# Designing a nanobody against a Fulvivirga DUF4296 protein

A tyrosine on one of the target's helices is the landmark of this site, with its ring within reach of all three of the nanobody's CDR loops. The target is a DUF4296 domain-containing protein from Fulvivirga, and the sequence may cover just one domain of it.

Target sequence: MKIFKIFLLSWILVGCSKGNEVPEDIVAKDKLVPLMLDIYLAEVKLSNLKIVRDTAVSIFETYEGYLFEKHNIDREQYMKSMTYYYDHTEELELIYEALLDTLTVRETKLKAIEDAKMAKRDSLKKRK

Starting nanobody: EVQLVESGGGLVQAGGSLRLSCVASGITSSGDLMAWYRQPPGNERDWVATILLGATYYADSVKGRFTVSRDNAKNTLYLQMNSLEPEDTATYYCWDFLGDIWGQGTLVTVSS

Predicted starting complex, target first:
Amino acid sequence: MKIFKIFLLSWILVGCSKGNEVPEDIVAKDKLVPLMLDIYLAEVKLSNLKIVRDTAVSIFETYEGYLFEKHNIDREQYMKSMTYYYDHTEELELIYEALLDTLTVRETKLKAIEDAKMAKRDSLKKRK
Amino acid sequence: EVQLVESGGGLVQAGGSLRLSCVASGITSSGDLMAWYRQPPGNERDWVATILLGATYYADSVKGRFTVSRDNAKNTLYLQMNSLEPEDTATYYCWDFLGDIWGQGTLVTVSS
Repeated sequence: MKIFKIFLLSWILVGCSKGNEVPEDIVAKDKLVPLMLDIYLAEVKLSNLKIVRDTAVSIFETYEGYLFEKHNIDREQYMKSMTYYYDHTEELELIYEALLDTLTVRETKLKAIEDAKMAKRDSLKKRK
Repeated sequence: EVQLVESGGGLVQAGGSLRLSCVASGITSSGDLMAWYRQPPGNERDWVATILLGATYYADSVKGRFTVSRDNAKNTLYLQMNSLEPEDTATYYCWDFLGDIWGQGTLVTVSS
């Protein structure tokens, strides 16, 4: 009974707390995650291009600059935010969970699109 | 959905020139990262050139001879190939970074 009431009070207190807010100069997780994902996917794709390392780094740096502009996130503020989240393991865990969830959804959609394309190509080949 | 169609390939003598085109449908020029690859007969696909937001990058084997460019109004990627050598014989493919898709290719044959 008392343990259950303590658990309920903990829920109420958390609801009233601003402890989940990040410092003013730190990028919020929901804005940061889309940028992190685009950077990660760019790195993976570029690593598969069989390009000389110095050239691949130059291409990546230019594209990364475009991504910061696209997401309206300052590079210096991004680096500061990453340092902050690495020092706050619970928040970092939420970021990586959100990244994994988003990647899973995109993978499922891409697979469905590719399966539909293959089915359409197979139908066209039957006529030949 | 993005589709890529290469054209401009053909038979050319060594020292000659060709201009390849890659017409993209469904791209609004967002991203602006596209590339040319080539697959010599019986070999794997090799990187040739990349364009990103107006910046251009080339494999050492084609540097100074090939020029990649883009006409955003036409959604068309170009590869100008000068001083062609028999070793440039390959099927040339256009690649779009955002769509992660390839065209069907255009064959270039350089005779000695």

Nothing here is measured: the structures and the changes in binding all come from computer predictions. Residues are numbered straight along each chain, with no antibody numbering scheme.

That tyrosine is target Y63, which shares a helical stretch with T55, S58, I59, T62, Y66 and K70. Another helix supplies A42, K45 and L46, followed by a loop with L49, K50 and I51. The nanobody starts with CDR2 along the first stretch, CDR3 against the other helix, and framework residues at the loop. All mutations are in the nanobody, and each mutant is compared with the parent, meaning the best design so far.

## 1. L52Y and I101E

With L52Y and I101E, the nanobody is predicted to bind much worse. L52, in CDR2, rests against target I59, T62 and Y63, while I101, in CDR3, has no consistent contact. The mutant cannot be placed reliably on the target, so there are no new contacts to read. A tyrosine ring may be too bulky for the leucine's space, but the added charge at 101 could also contribute.

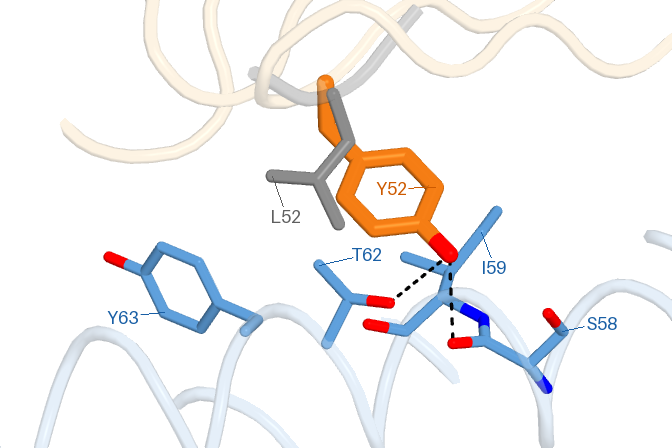
L52Y near target I59, T62 and Y63, with the old side chain in gray, the new one in orange and target residues in blue. In every panel, a dashed line is a polar contact in that particular model; the text goes by what most predictions agree on, which may be fewer bonds.

## 2. Y57L

Y57L alone makes predicted binding much worse. The CDR2 tyrosine lies on target T55 and I59, and with leucine there the binding mode becomes uncertain. Leucine is still hydrophobic, so the likely loss is the ring's reach and flat face, perhaps along with its hydroxyl.

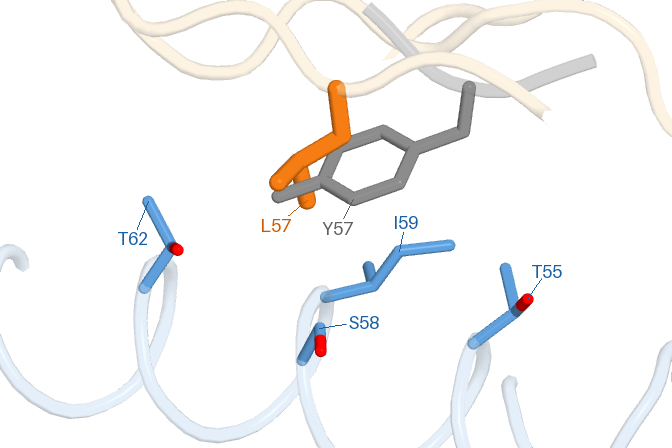
Y57L beside target T55, S58, I59 and T62.

## 3. L52D

The L52D mutant is predicted to bind worse. Aspartate stays against target T62 but loses the leucine's contacts with I59 and Y63. Elsewhere, nanobody L53 reaches T62, Y57 reaches S58, and the L98 backbone hydrogen-bonds to target K45, yet these gains do not compensate. A carboxylate is costly to strip of water and probably a poor match for this nonpolar patch.

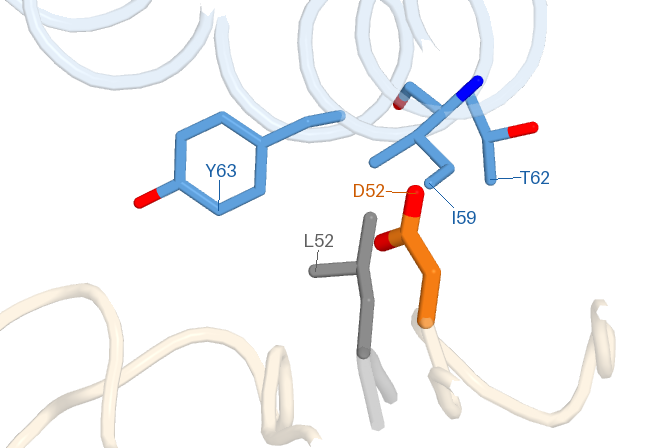
L52D with target I59, T62 and Y63.

## 4. S30M and D100W

Combining S30M and D100W gives a design predicted to bind far worse. In the parent, S30 of CDR1 only grazes target Y66, and D100 of CDR3 only grazes target K45. No dependable complex emerges for the mutant. Both mutations add bulk and one removes a negative charge near a lysine, but their effects cannot be separated.

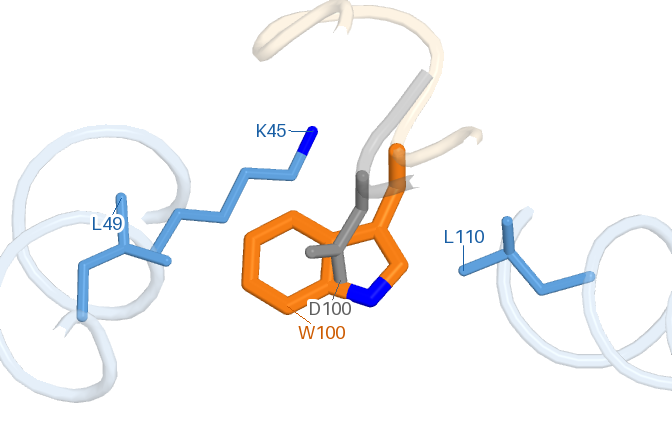
D100W with target K45, L49 and L110.

## 5. L52S and L98M

Predicted binding is worse for L52S with L98M. The mutant's placement is uncertain, leaving only the old contacts as evidence: L52 sits on target I59, T62 and Y63, whereas L98 in CDR3 just brushes target K45. Small, polar serine would cover little of the leucine's patch. That fits the aspartate result, though the methionine is not ruled out.

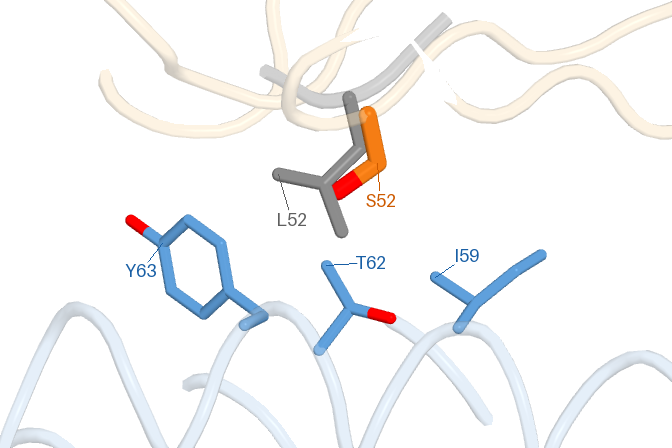
L52S near target I59, T62 and Y63.

## 6. L52Y and F97I

Pairing L52Y with F97I yields a mutant predicted to bind much worse, with no well-defined position on the target. F97 is a central CDR3 residue: it touches target A42, K45, L46 and Y63, and its backbone hydrogen-bonds to K45. Shorter, branched isoleucine may not span the two helices as the ring does. L52Y has now appeared in two weaker designs, each time with a second mutation, so its own cost is unknown.

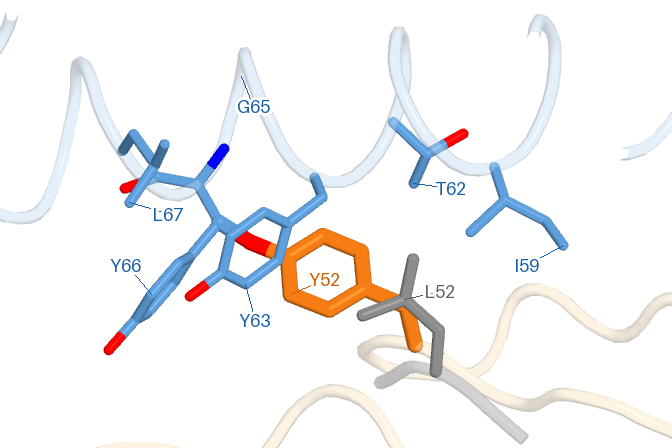
L52Y among target residues including I59, T62, Y63 and Y66.

## 7. F97Y

The F97Y mutant is predicted to bind better and becomes the parent. The ring stays against target A42, K45 and Y63, and the backbone hydrogen bond to K45 survives. The L46 contact goes, but Y97 gains a hydrogen bond to the backbone of A42, and nanobody D100 settles against K45.

Tyrosine is phenylalanine plus a hydroxyl. The likely benefit is that this group finds a polar partner while the ring keeps most of its packing.

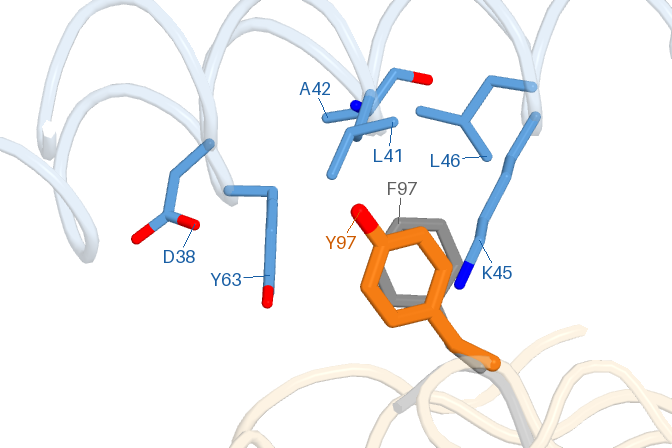
F97Y among target D38, L41, A42, K45, L46 and Y63.

## 8. Y57I

On the new parent, Y57I is predicted to bind far worse. Here Y57 hydrogen-bonds to target T62 as well as covering T55 and I59. The isoleucine mutant cannot be positioned with any certainty. Two aliphatic replacements have now each fared badly alone, suggesting that this helix surface needs more than hydrophobicity.

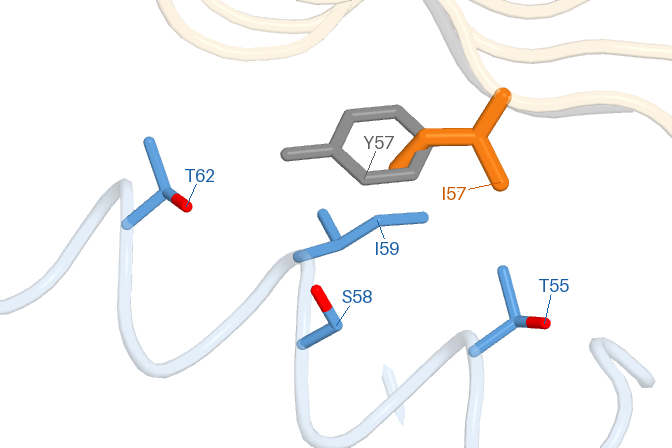
Y57I laid onto the parent's pose, next to target T55, S58, I59 and T62.

## 9. G31D and Y97R

G31D together with Y97R is predicted to bind much worse, and no trustworthy arrangement results. G31, in CDR1, lies at the fringe of target Y66. Arginine at 97 gives up the ring that fits against target A42, K45 and Y63, and may bring a positive charge close to that lysine. That is a plausible problem, but so is replacing a flexible glycine with aspartate.

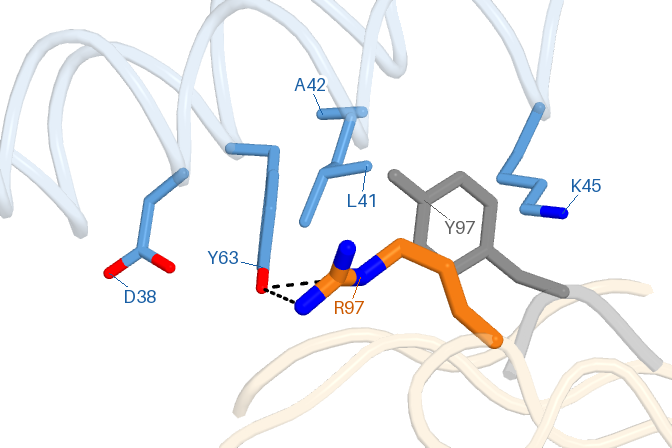
Y97R with target D38, L41, A42, K45 and Y63.

## 10. L33T and Y57I

The mutant carrying L33T and Y57I is predicted to bind far worse. L33, in CDR1, normally leans on target Y63, and threonine offers less nonpolar surface. The mutant's contacts are too uncertain to test that idea. Since Y57I causes a large drop by itself, this says little about position 33.

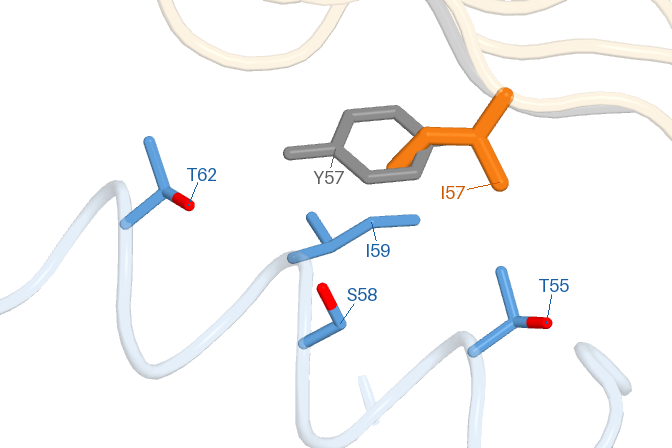
Y57I placed on the parent's pose, with target T55, S58, I59 and T62.

## 11. S29D and Y57W

With S29D and Y57W, the design is predicted to bind better, and both mutations carry forward. Tryptophan keeps the contacts with target T55 and I59 and extends across S58 and T62. It hydrogen-bonds to S58, where tyrosine bonded to T62. Nearby, nanobody L52 loses touch with I59.

Position 29, in CDR1, has no consistent target contact before or after. The contacts therefore point toward the indole, a broad ring system with its own hydrogen-bond donor, although neither mutation is tested alone.

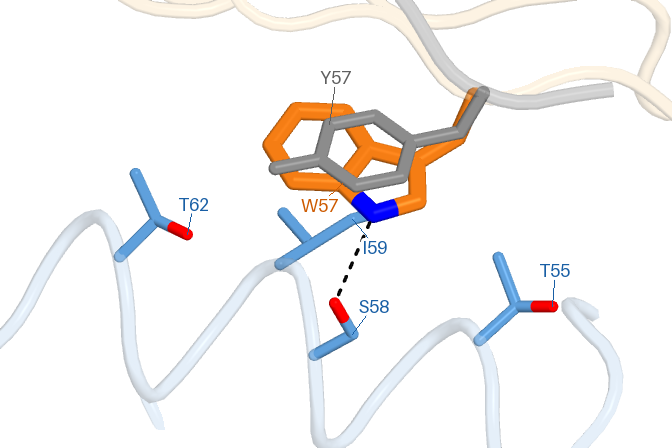
Y57W along target T55, S58, I59 and T62.

## 12. L33I and L52V

L33I plus L52V is predicted to bind better, making this the new parent. I33 keeps target Y63 and adds L46. V52, though smaller than leucine, still contacts target T62 and Y63.

Other contacts change too. Nanobody D29 now rests against target Y66 and hydrogen-bonds to it, and in this design it also pairs with K70. D100 trades packing on target K45 for a salt bridge. Two hydrogen bonds disappear, from framework Y37 to the target L49 backbone and from the Y97 backbone to K45. The two beta-branched side chains may let the loops seat more snugly, but neither can be credited separately.

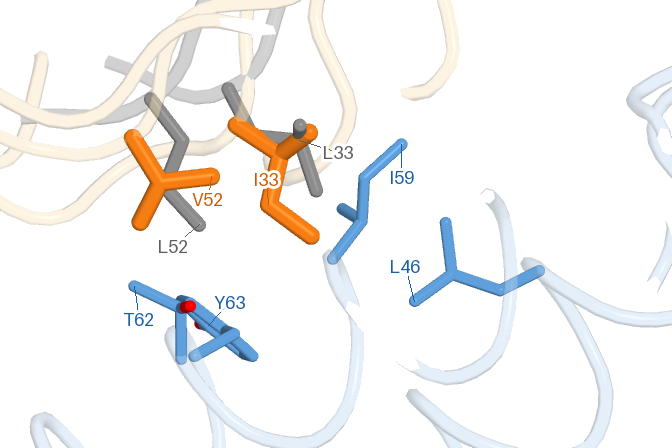
L33I and L52V with target L46, I59, T62 and Y63.

## 13. S30D

S30D is predicted to bind about as well as the parent, which stays in place. Serine only skims target Y66, and aspartate makes no lasting contact. The side chain probably faces solvent, where a charge costs and gains little.

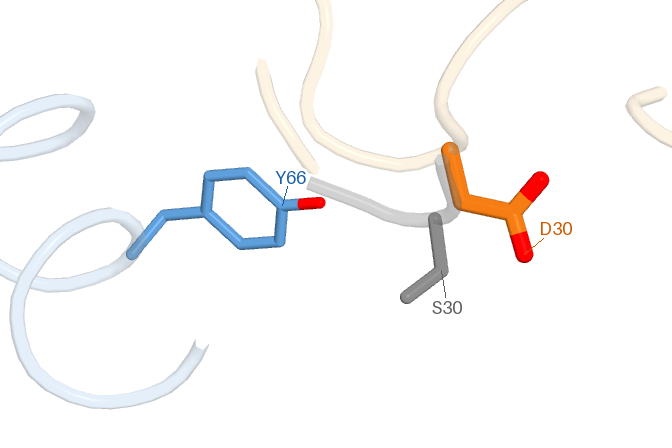
S30D near target Y66.

## 14. G31W and I33M

Predicted binding gets much worse with G31W and I33M. G31 lightly touches target Y63 and Y66, but tryptophan finds no stable contact, and M33 keeps Y63 while losing L46. The nanobody shifts on the target. Its D29 loses both Y66 and the K70 salt bridge, and its D32 takes over at Y66. Either mutation could be disturbing CDR1.

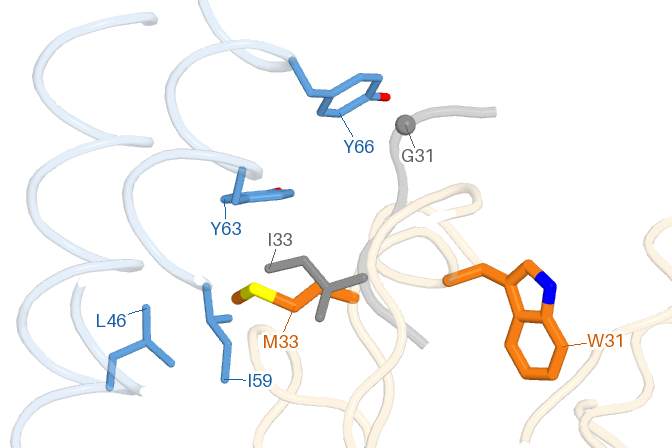
G31W and I33M with target L46, I59, Y63 and Y66.

## 15. G31L

By itself, G31L is predicted to bind far worse. Leucine has no consistent target contact, the nanobody again shifts, and D29 lets go of target Y66 and K70. New hydrogen bonds, from nanobody D32 to target Y63 and from Y97 to the K45 backbone, do not make up for it.

This mutant isolates position 31. Glycine fits tight spaces and allows backbone angles that other residues resist, so it may be what lets CDR1 present D29 to the target.

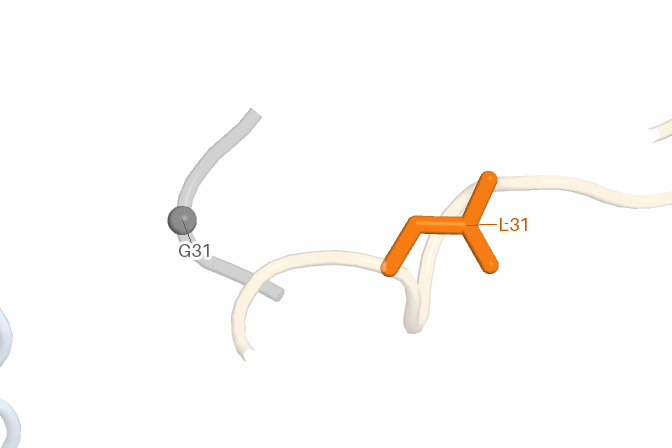
G31L, with the parent laid onto the mutant's pose and no target residue close enough to draw.

## 16. G31K and L98Y

The G31K and L98Y combination is predicted to bind worse. K31 finds no steady partner, and position 98 swaps a glancing contact with target Y63 for one with K45. Nanobody Y37 gains packing on target L49, and the Y97 backbone bond to K45 returns. However, D29 loses its Y66 packing and K70 salt bridge, and nanobody W95 comes away from K45. This fits a need for glycine at 31, though the contacts do not clearly explain the milder drop.

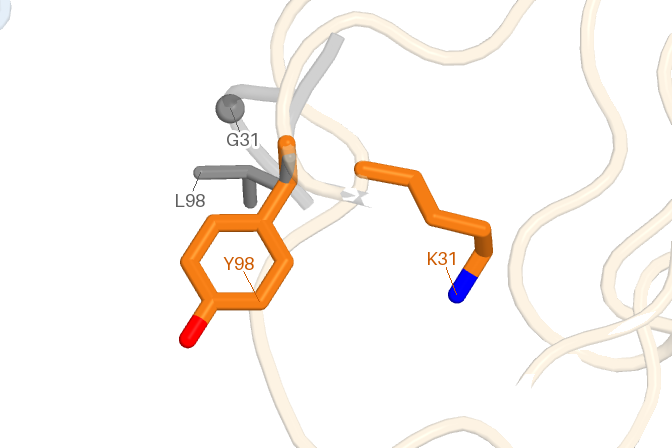
G31K and L98Y, with the parent overlaid on the mutant's pose and no target residue near enough to show.

## 17. G31M and W57F

A design with G31M and W57F is predicted to bind much worse. Phenylalanine still covers target S58, I59 and T62, but loses T55 and the hydrogen bond to S58. M31 makes no lasting contact, and nanobody D29 again loses target Y66 and K70, with D32 moving onto Y66. Replacing G31 can cause a drop this large alone, so the cost of the smaller ring is unclear.

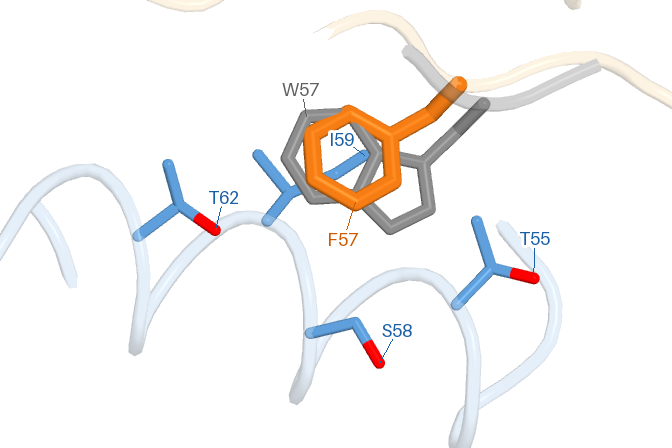
W57F against target T55, S58, I59 and T62.

## The best design and what the target wants

The best design is mutant 12, carrying S29D, L33I, L52V, Y57W and F97Y. It is predicted to bind far better than the starting nanobody, and its modelled interface is well defined.

Final sequence: EVQLVESGGGLVQAGGSLRLSCVASGITDSGDIMAWYRQPPGNERDWVATIVLGATWYADSVKGRFTVSRDNAKNTLYLQMNSLEPEDTATYYCWDYLGDIWGQGTLVTVSS

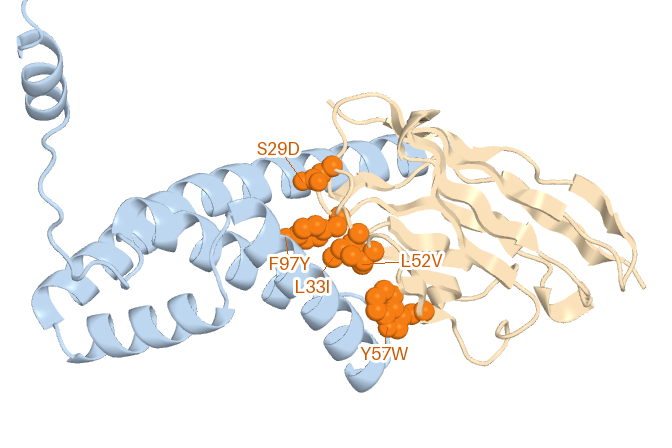
The whole final complex, with the target in pale blue, the nanobody in pale orange and the side chains that differ from the start as orange spheres.

The predictions favor aromatic residues that can also hydrogen-bond at two nanobody positions. Tyrosine at 97 packs among target A42, K45 and Y63 and bonds to the A42 backbone. Tryptophan at 57 covers target T55, S58, I59 and T62. Around target Y63, they favor compact nonpolar side chains, with isoleucine at 33 and valine at 52 supported as a pair.

At the edges, nanobody D29, D100 and E44 pair with target K70, K45 and K50 respectively, although none of these salt bridges is tested alone. Nanobody W47, T50, L53 and W95 supply further packing and are never varied.

The predictions argue against leucine or isoleucine at 57 and aspartate at 52, and less directly against serine or tyrosine at 52 and losing the ring at 97. They also favor keeping glycine at 31: it hardly touches the target, yet every mutant that replaces it is predicted to bind worse.